Substitutions in a minibinder against a Campylobacter molybdenum-pterin-binding protein

The target is the molybdenum-pterin-binding protein from Campylobacter, or possibly one domain of it.

Target sequence: MIRARINEILQKDGIHSVGFIAGGIKLRGVFLQLSSELKVGSEVYVGFKSTDVLLSREALSGVSSENEIHGKIMSLSLGEILCTLRFEGKISFDVLISAHSAQELALREGDEVFAYISATAIYIEKYDND

Starting binder sequence: GPEKIIQDMKQELKDLLDEADEENWSLEKYQKEKAKTLKKVLRLLKKLEKEYPGNKKAIRLARIYYALVQEDAEQAEYIVQKRQQ

Predicted complex (target, then binder):
């Protein structure tokens, strides 16, 4: 989970487009349901599934996965079918991809990479729960 | 009208998410209720398409709502799963 603050809420036709600041970078999520307690300035947790992360060795242009994070592979475990890794940057998270794709990209610990997450893959939790 | 059907689709999602949180459902319970909710929302979409076939704007919005209901319900499942760990 990643600590974030809401800096923008846009709503049209009952659909919410929410801007977040996390680790000094902007993220965006889209939600049909948004708790009425959440407003600009609210602190939240944001996250996404490790399987929803697209990795690229280079910055991409002309892509719809609008959340871009530049960072480094801090650890990597290559299995026969799956590869798990820890991405660290302004925000940090786990990534799960196929072993085939990890091998084709020649991913190694220490590599700098870009991570892309769709706005529709973001989930949000209320932060102030203890 | 078509607006009520669309609002009912959103309300079904809200009810699912609110009750799962309020009752602190297990993953198994959530998955069962999610399946019921998705079936209800799909029926509402089909009802709108059948009753208002010429209202392209309402149909387009209802299809968007159905897609977002599926995404939001899946995201909530992941949250429920993580809390079980």
């Amino acid at each position: 989970m990643i600590r974030a603050r809401i800096n923008e809420i846009l709503q049209k036709d009952g659909i919410h487009s929410v801007g977040f600041i996390a680790g000094g970078i902007k993220l965006r999520g889209v939600f049909l349901q948004l708790s009425s307690e959440l407003k600009v300035g609210s602190e939240v947790y944001v996250g996404f599934k490790s399987t929803d992360v697209l990795l690229s060795r280079e910055a991409l242009s002309g892509v719809s996965s609008e959340n871009e994070i530049h960072g480094k592979i801090m650890s990597l475990s290559l299995g026969e079918i799956l590869c798990t890794l820890r991405f660290e940057g302004k925000i940090s998270f786990d990534v799960l991809i196929s072993a085939h794709s990890a091998q084709e990209l020649a991913l190694r610990e220490g590599d700098e990479v870009f991570a892309y997450i769709s706005a529709t893959a973001i989930y949000i939790e209320k932060y102030d729960n203890d | 009208g078509p607006e009520k059907i669309i609002q009912d689709m959103k309300q079904e999602l809200k009810d699912l998410l609110d009750e799962a949180d309020e009752e602190n459902w297990s993953l198994e319970k959530y998955q069962k209720e999610k399946a019921k909710t998705l079936k209800k929302v799909l029926r509402l979409l089909k009802k709108l398409e059948k009753e208002y076939p010429g209202n392209k704007k309402a149909i387009r919005l209802a299809r968007i709502y159905y897609a977002l209901v599926q995404e939001d319900a899946e995201q909530a499942e992941y949250i429920v799963q993580k809390r079980q760990q």

Every structure and outcome here reflects how a prediction model sees the interface, and none comes from a laboratory measurement.

Trial 1 is variant K14E, in the binder's first helix; predicted affinity decreases relative to the parent sequence. K14 packs against target Q33, whereas the glutamate variant cannot be placed on the target with confidence. Glutamate shortens the side chain and reverses its charge, and either change could be responsible.

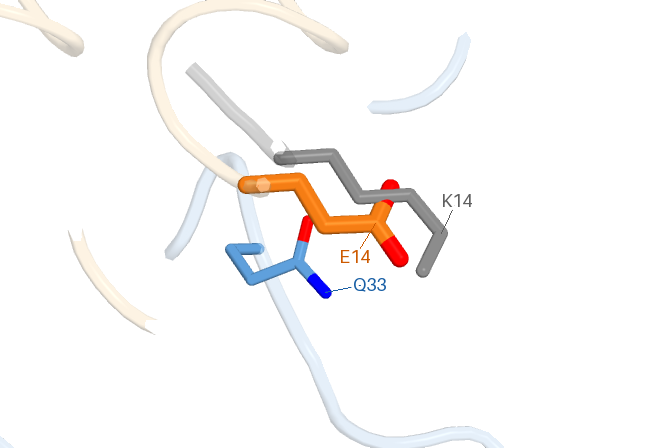
Close-up of K14E beside target Q33, with the old side chain in gray, the new one in orange and the target in blue. Each close-up shows one of several predicted models, with close polar atoms joined by dashes; a bond that most other predictions lack is treated as absent in the text.

Trial 2 makes Y65L in the third helix. Taken alone, this variant is predicted to bind less tightly than the parent sequence. Y65 hydrogen bonds to the backbone of target D13 and rests against target I15 and L32. With leucine, no reliable binding arrangement emerges. Leucine is hydrophobic, but it lacks the ring and hydroxyl that probably let tyrosine do both jobs.

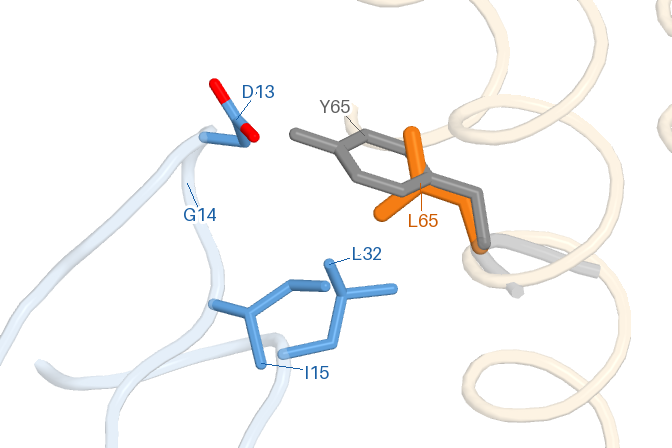
Close-up of Y65L with target D13, G14, I15 and L32.

Trial 3 is D72N, also in the third helix. Put simply, the binder is expected to stick about as well as before. D72 hydrogen bonds to the backbone of target L32, while the neutral, similarly sized asparagine only grazes target F31, L32 and Q33. The aspartate's bond may therefore be worth little in this geometry. D72 stays.

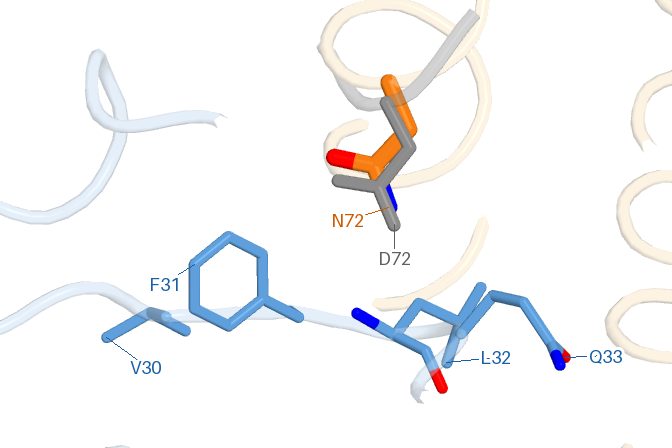
Close-up of D72N with target V30, F31, L32 and Q33.

Trial 4 is variant Q75H, in the third helix; predicted affinity increases relative to the parent sequence. Q75 hydrogen bonds to the backbone of target T120 and I122 and lies against target Y123. Histidine gives up those bonds and packs on both A121 and Y123, while binder K82 gains a salt bridge to target E125. A flat ring may fit this surface better than a flexible amide. Q75H is carried forward.

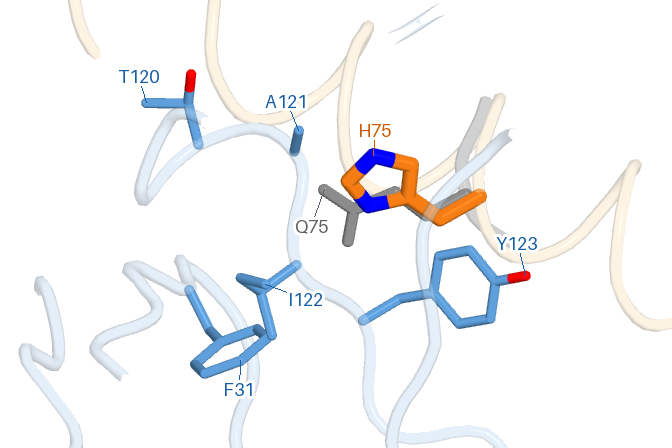
Close-up of Q75H with target F31, T120, A121, I122 and Y123.

Trial 5 makes I64F in the third helix, and the variant is predicted to bind less tightly than the parent sequence. I64 only brushes target I15, and phenylalanine packs against it more fully. However, binder K10 loses its hydrogen bond to the backbone of target G14, and binder L17 loses contact with target Q33. The bulkier ring may gain its contact at the cost of displacing the first helix.

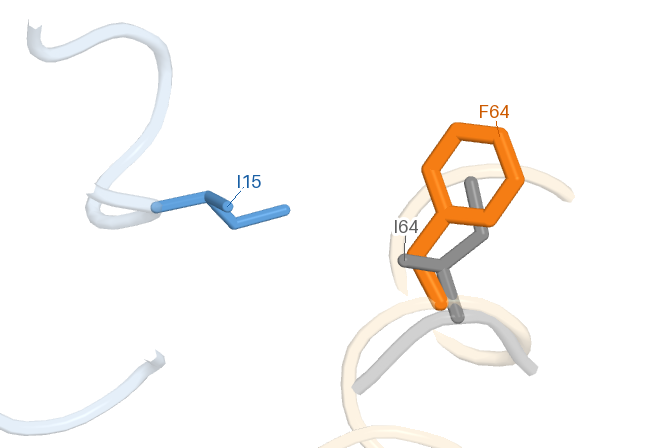
Close-up of I64F with target I15.

Trial 6 is K14S, in the first helix, which is expected to make the binder stick less tightly. The parent's lysine lies against target Q33, but the serine variant has no dependable modelled position. Since both neutral serine and acidic glutamate fall short, an added negative charge cannot be the whole explanation. The site probably needs lysine's reach, its positive charge, or both.

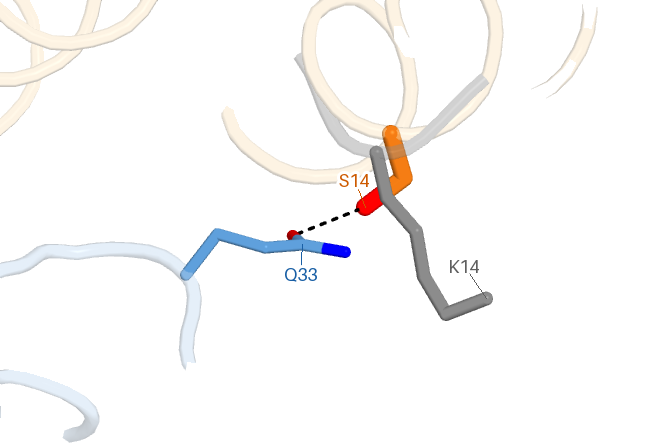
Close-up of K14S with target Q33.

Trial 7 is variant L68V, in the third helix; predicted affinity decreases sharply relative to the parent sequence. L68 packs against target I15 and L32, and with valine the placement of the binder becomes uncertain. Valine is shorter and less favorable in a helix, so it may leave a gap in this hydrophobic patch or unsettle the helix that covers it.

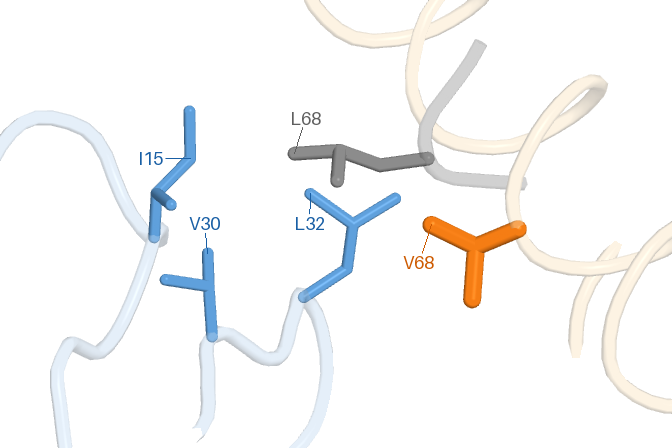
Close-up of L68V with target I15, V30 and L32.

Trial 8 makes L13E in the first helix. On its own, this substitution is predicted to loosen binding greatly. L13 sits against target L32, and the glutamate variant yields no convincing complex. Burying a carboxylate beside a leucine means stripping away its water with no compensating partner, a likely source of the penalty.

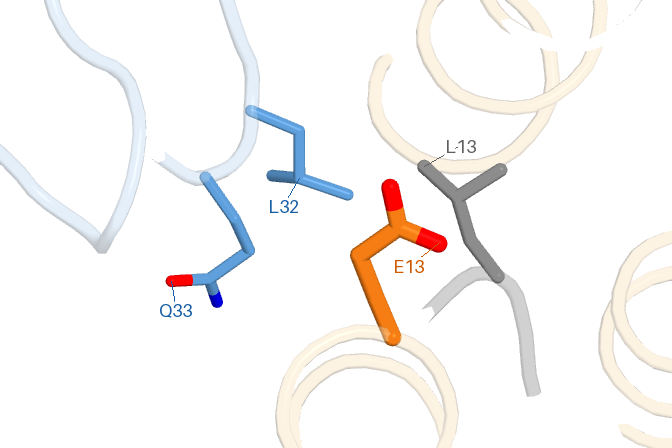
Close-up of L13E with target L32 and Q33.

Trial 9 is D72Y, in the third helix, and the binder is expected to stick far less tightly. In the current parent sequence, D72 hydrogen bonds to the backbone of both target L32 and Q33. With tyrosine, the binder has no confidently assigned position. Because asparagine is tolerated, lost charge alone seems an unlikely cause, and the ring may simply be too bulky this close to the target backbone.

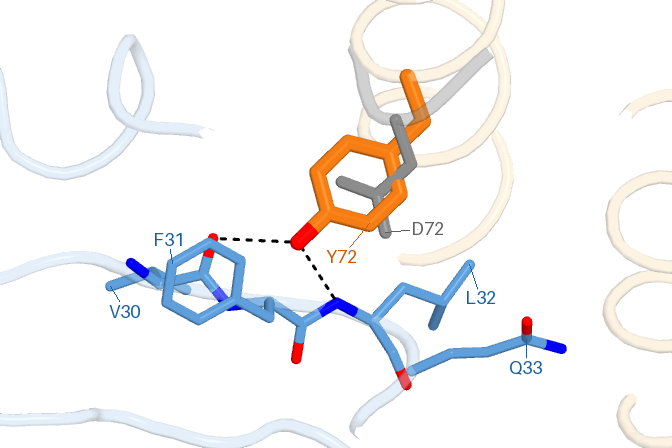
Close-up of D72Y with target V30, F31, L32 and Q33.

Trial 10 is variant E71Q, in the third helix; predicted affinity increases relative to the parent sequence. E71 makes only glancing contact with target T120, whereas glutamine hydrogen bonds to that residue's backbone. The two side chains are nearly the same size, but the amide can donate a hydrogen bond and is less costly to shield from water, which plausibly explains the gain. E71Q joins Q75H in the parent sequence.

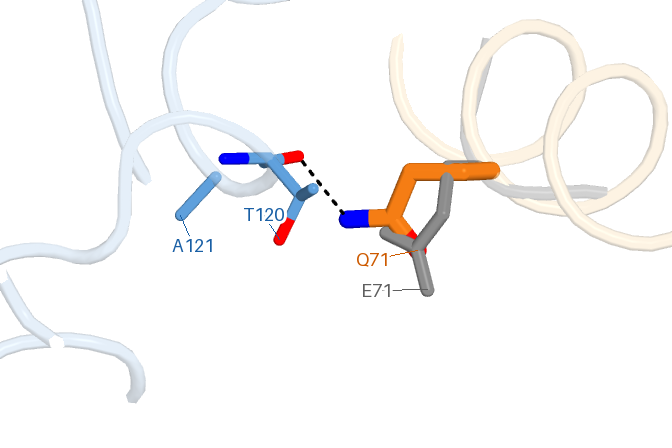
Close-up of E71Q with target T120 and A121.

Trial 11 makes H75Q, restoring the original residue in the third helix. This variant is predicted to bind less tightly than the parent sequence. H75 packs on target A121 and Y123. Glutamine keeps the Y123 contact and hydrogen bonds to the backbone of target T120, A121 and I122, but binder D72 loses its bond to the backbone of target Q33. Histidine is thus preferred with either residue tried at position 71, suggesting that its fit outweighs the extra hydrogen bonds.

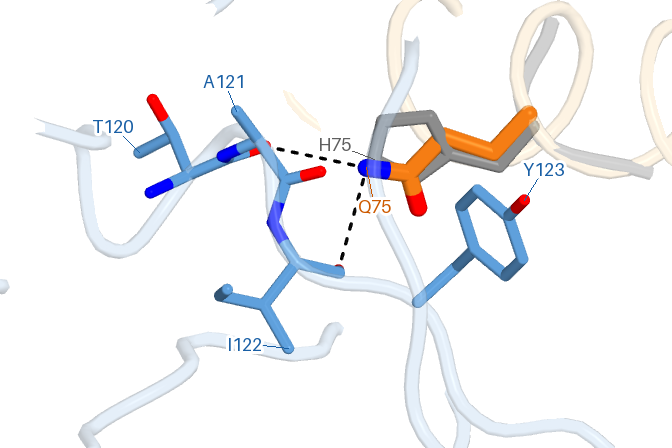
Close-up of H75Q with target T120, A121, I122 and Y123.

Trial 12 is D72E, in the third helix. Put simply, it is expected to make the binder stick much more tightly. Glutamate keeps the aspartate's hydrogen bonds to the backbone of target L32 and Q33 and adds packing against target F31 and L32. Elsewhere, binder K82 gains a hydrogen bond to target Y123, and binder L13 loses its packing on target L32. The extra methylene probably provides reach and contact surface that aspartate and asparagine lack, without tyrosine's bulk. D72E is carried forward.

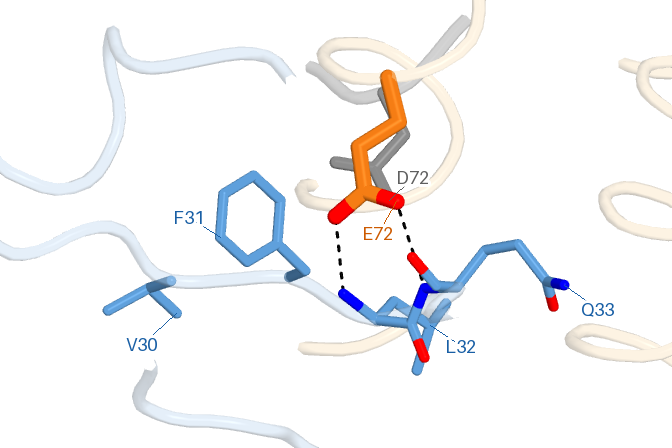
Close-up of D72E with target V30, F31, L32 and Q33.

Trial 13 is variant E22Q, in the first helix; predicted affinity roughly matches the parent sequence. Neither residue makes lasting contact with the target. The same exchange helps at position 71, but here the amide appears to have no partner within reach. E22 stays.

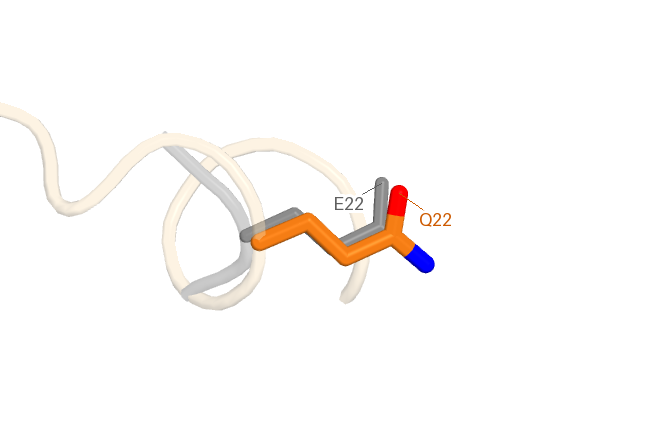
Close-up of E22Q, with no target residue near enough to be drawn.

Trial 14 makes N24G in the loop after the first helix, and the variant is predicted to bind about as tightly as the parent sequence. Neither asparagine nor glycine holds a contact with the target. Binder E74 loses its salt bridge to target K49 without an evident cost, hinting that this pairing is not essential. N24 stays.

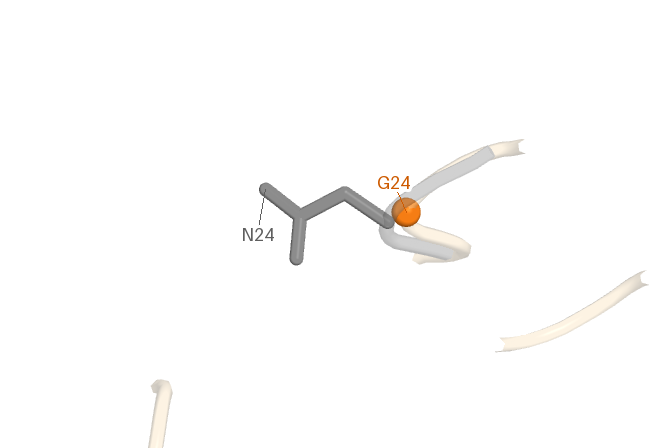
Close-up of N24G, with no target residue near enough to be drawn.

Trial 15 is L48V, in the second helix, and the binder is expected to stick much as before. Neither side chain touches the target consistently. Shortening a leucine is costly at position 68 but tolerated here, presumably because no target surface depends on it. L48 stays.

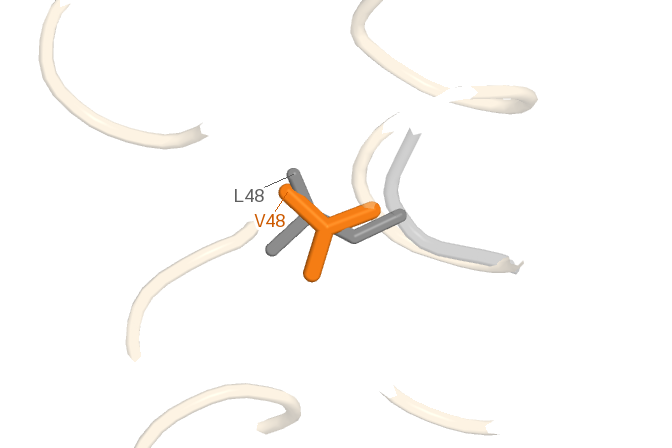
Close-up of L48V, with no target residue near enough to be drawn.

Trial 16 is variant I79F, in the third helix; predicted affinity falls far below that of the parent sequence. Both side chains pack against target Y123 and E125, so the local contacts do not explain the drop. Elsewhere, binder L17 comes away from target Q33, binder H75 from target A121, and binder Y78 from target K49. The larger ring may act as a wedge that lifts other parts of the interface.

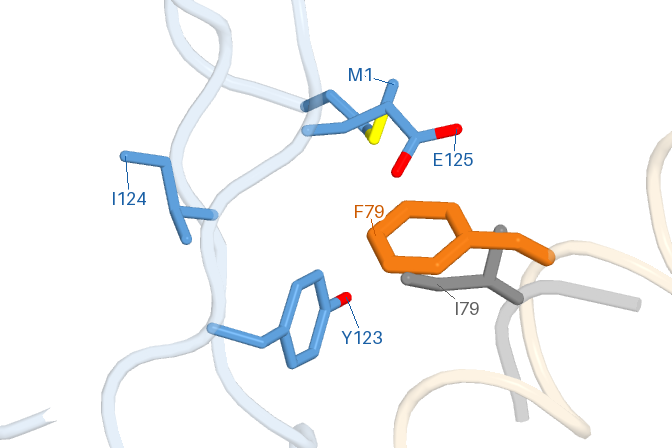
Close-up of I79F with target M1, Y123, I124 and E125.

Trial 17 makes Y65I in the third helix. Taken alone, this variant is predicted to bind less tightly than the parent sequence. Isoleucine keeps tyrosine's contact with target L32 but loses the packing on target I15 and the hydrogen bond to the backbone of target D13. Binder K10 also trades its bond to the backbone of target G14 for a backbone hydrogen bond with target Q33. As with leucine, an aliphatic side chain seems unable to replace tyrosine's span and polar tip.

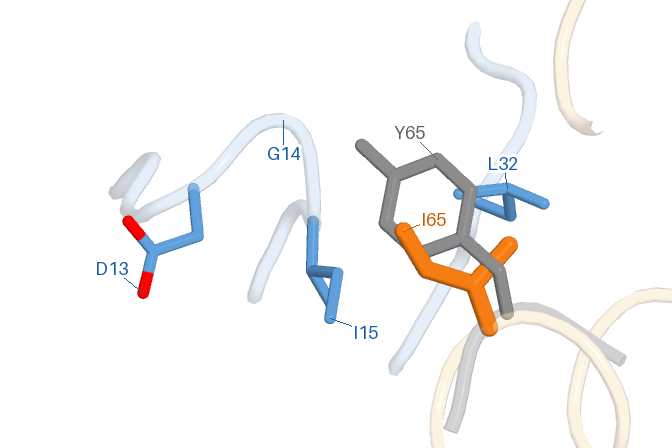
Close-up of Y65I with target D13, G14, I15 and L32.

Trial 18 is L17E, in the first helix, which is expected to make the binder stick less tightly. L17 packs against target Q33, and glutamate scarcely reaches it. Binder K14 also loses its hold on Q33, while binder K10 gains packing and a backbone hydrogen bond there. That rearrangement apparently does not make up for the loss of leucine's nonpolar surface. L17 stays.

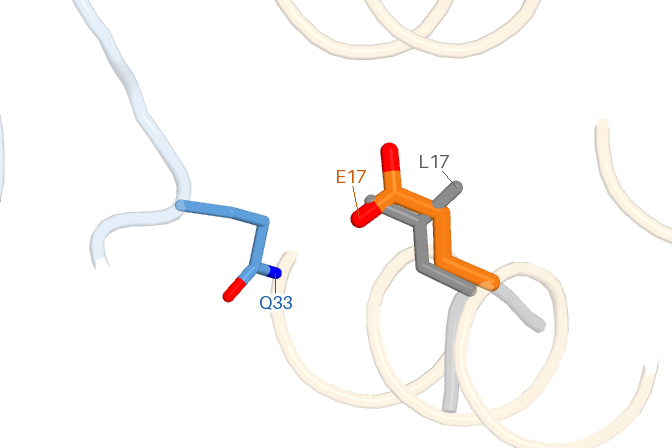
Close-up of L17E with target Q33.

The best design overall is the one from trial 12, carrying E71Q, D72E and Q75H. It is predicted to bind far better than the starting sequence, and its interface is modelled with confidence.

Final binder sequence: GPEKIIQDMKQELKDLLDEADEENWSLEKYQKEKAKTLKKVLRLLKKLEKEYPGNKKAIRLARIYYALVQQEAEHAEYIVQKRQQ

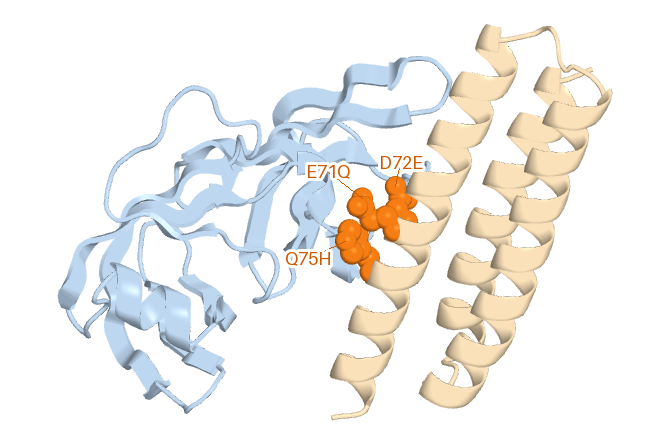
The whole final complex, with the target in pale blue, the binder in pale orange and the side chains that differ from the start as orange spheres.

Against this target, the predictions favor an interface carried mainly by the binder's third helix. The hydrophobic patch at target I15 and L32 is best served by leucine at binder position 68 and tyrosine at 65, which also bonds to the backbone of target D13. Position 72 favors glutamate, long enough to pack on target F31 and L32 while bonding to the backbone of L32 and Q33. Position 71 favors an amide that bonds to the backbone of target T120, and position 75 a histidine ring against target A121 and Y123. Isoleucine at 79 suits the surface at target Y123 and E125, where binder K82 adds a hydrogen bond and a salt bridge, although K82 itself is untested.

In the first helix, the predictions favor leucines at 13 and 17 and lysine at 14, all gathered around target Q33 in the final model. They disfavor glutamate at any of those positions, serine at 14, valine at 68, aliphatic replacements for Y65, and large aromatic rings at 64, 72 or 79. The substitutions tried at 22, 24 and 48, away from the target, make little predicted difference. Extra local packing or hydrogen bonding is not enough on its own, and the favored side chains appear to be those that fit their site while leaving the rest of the interface seated.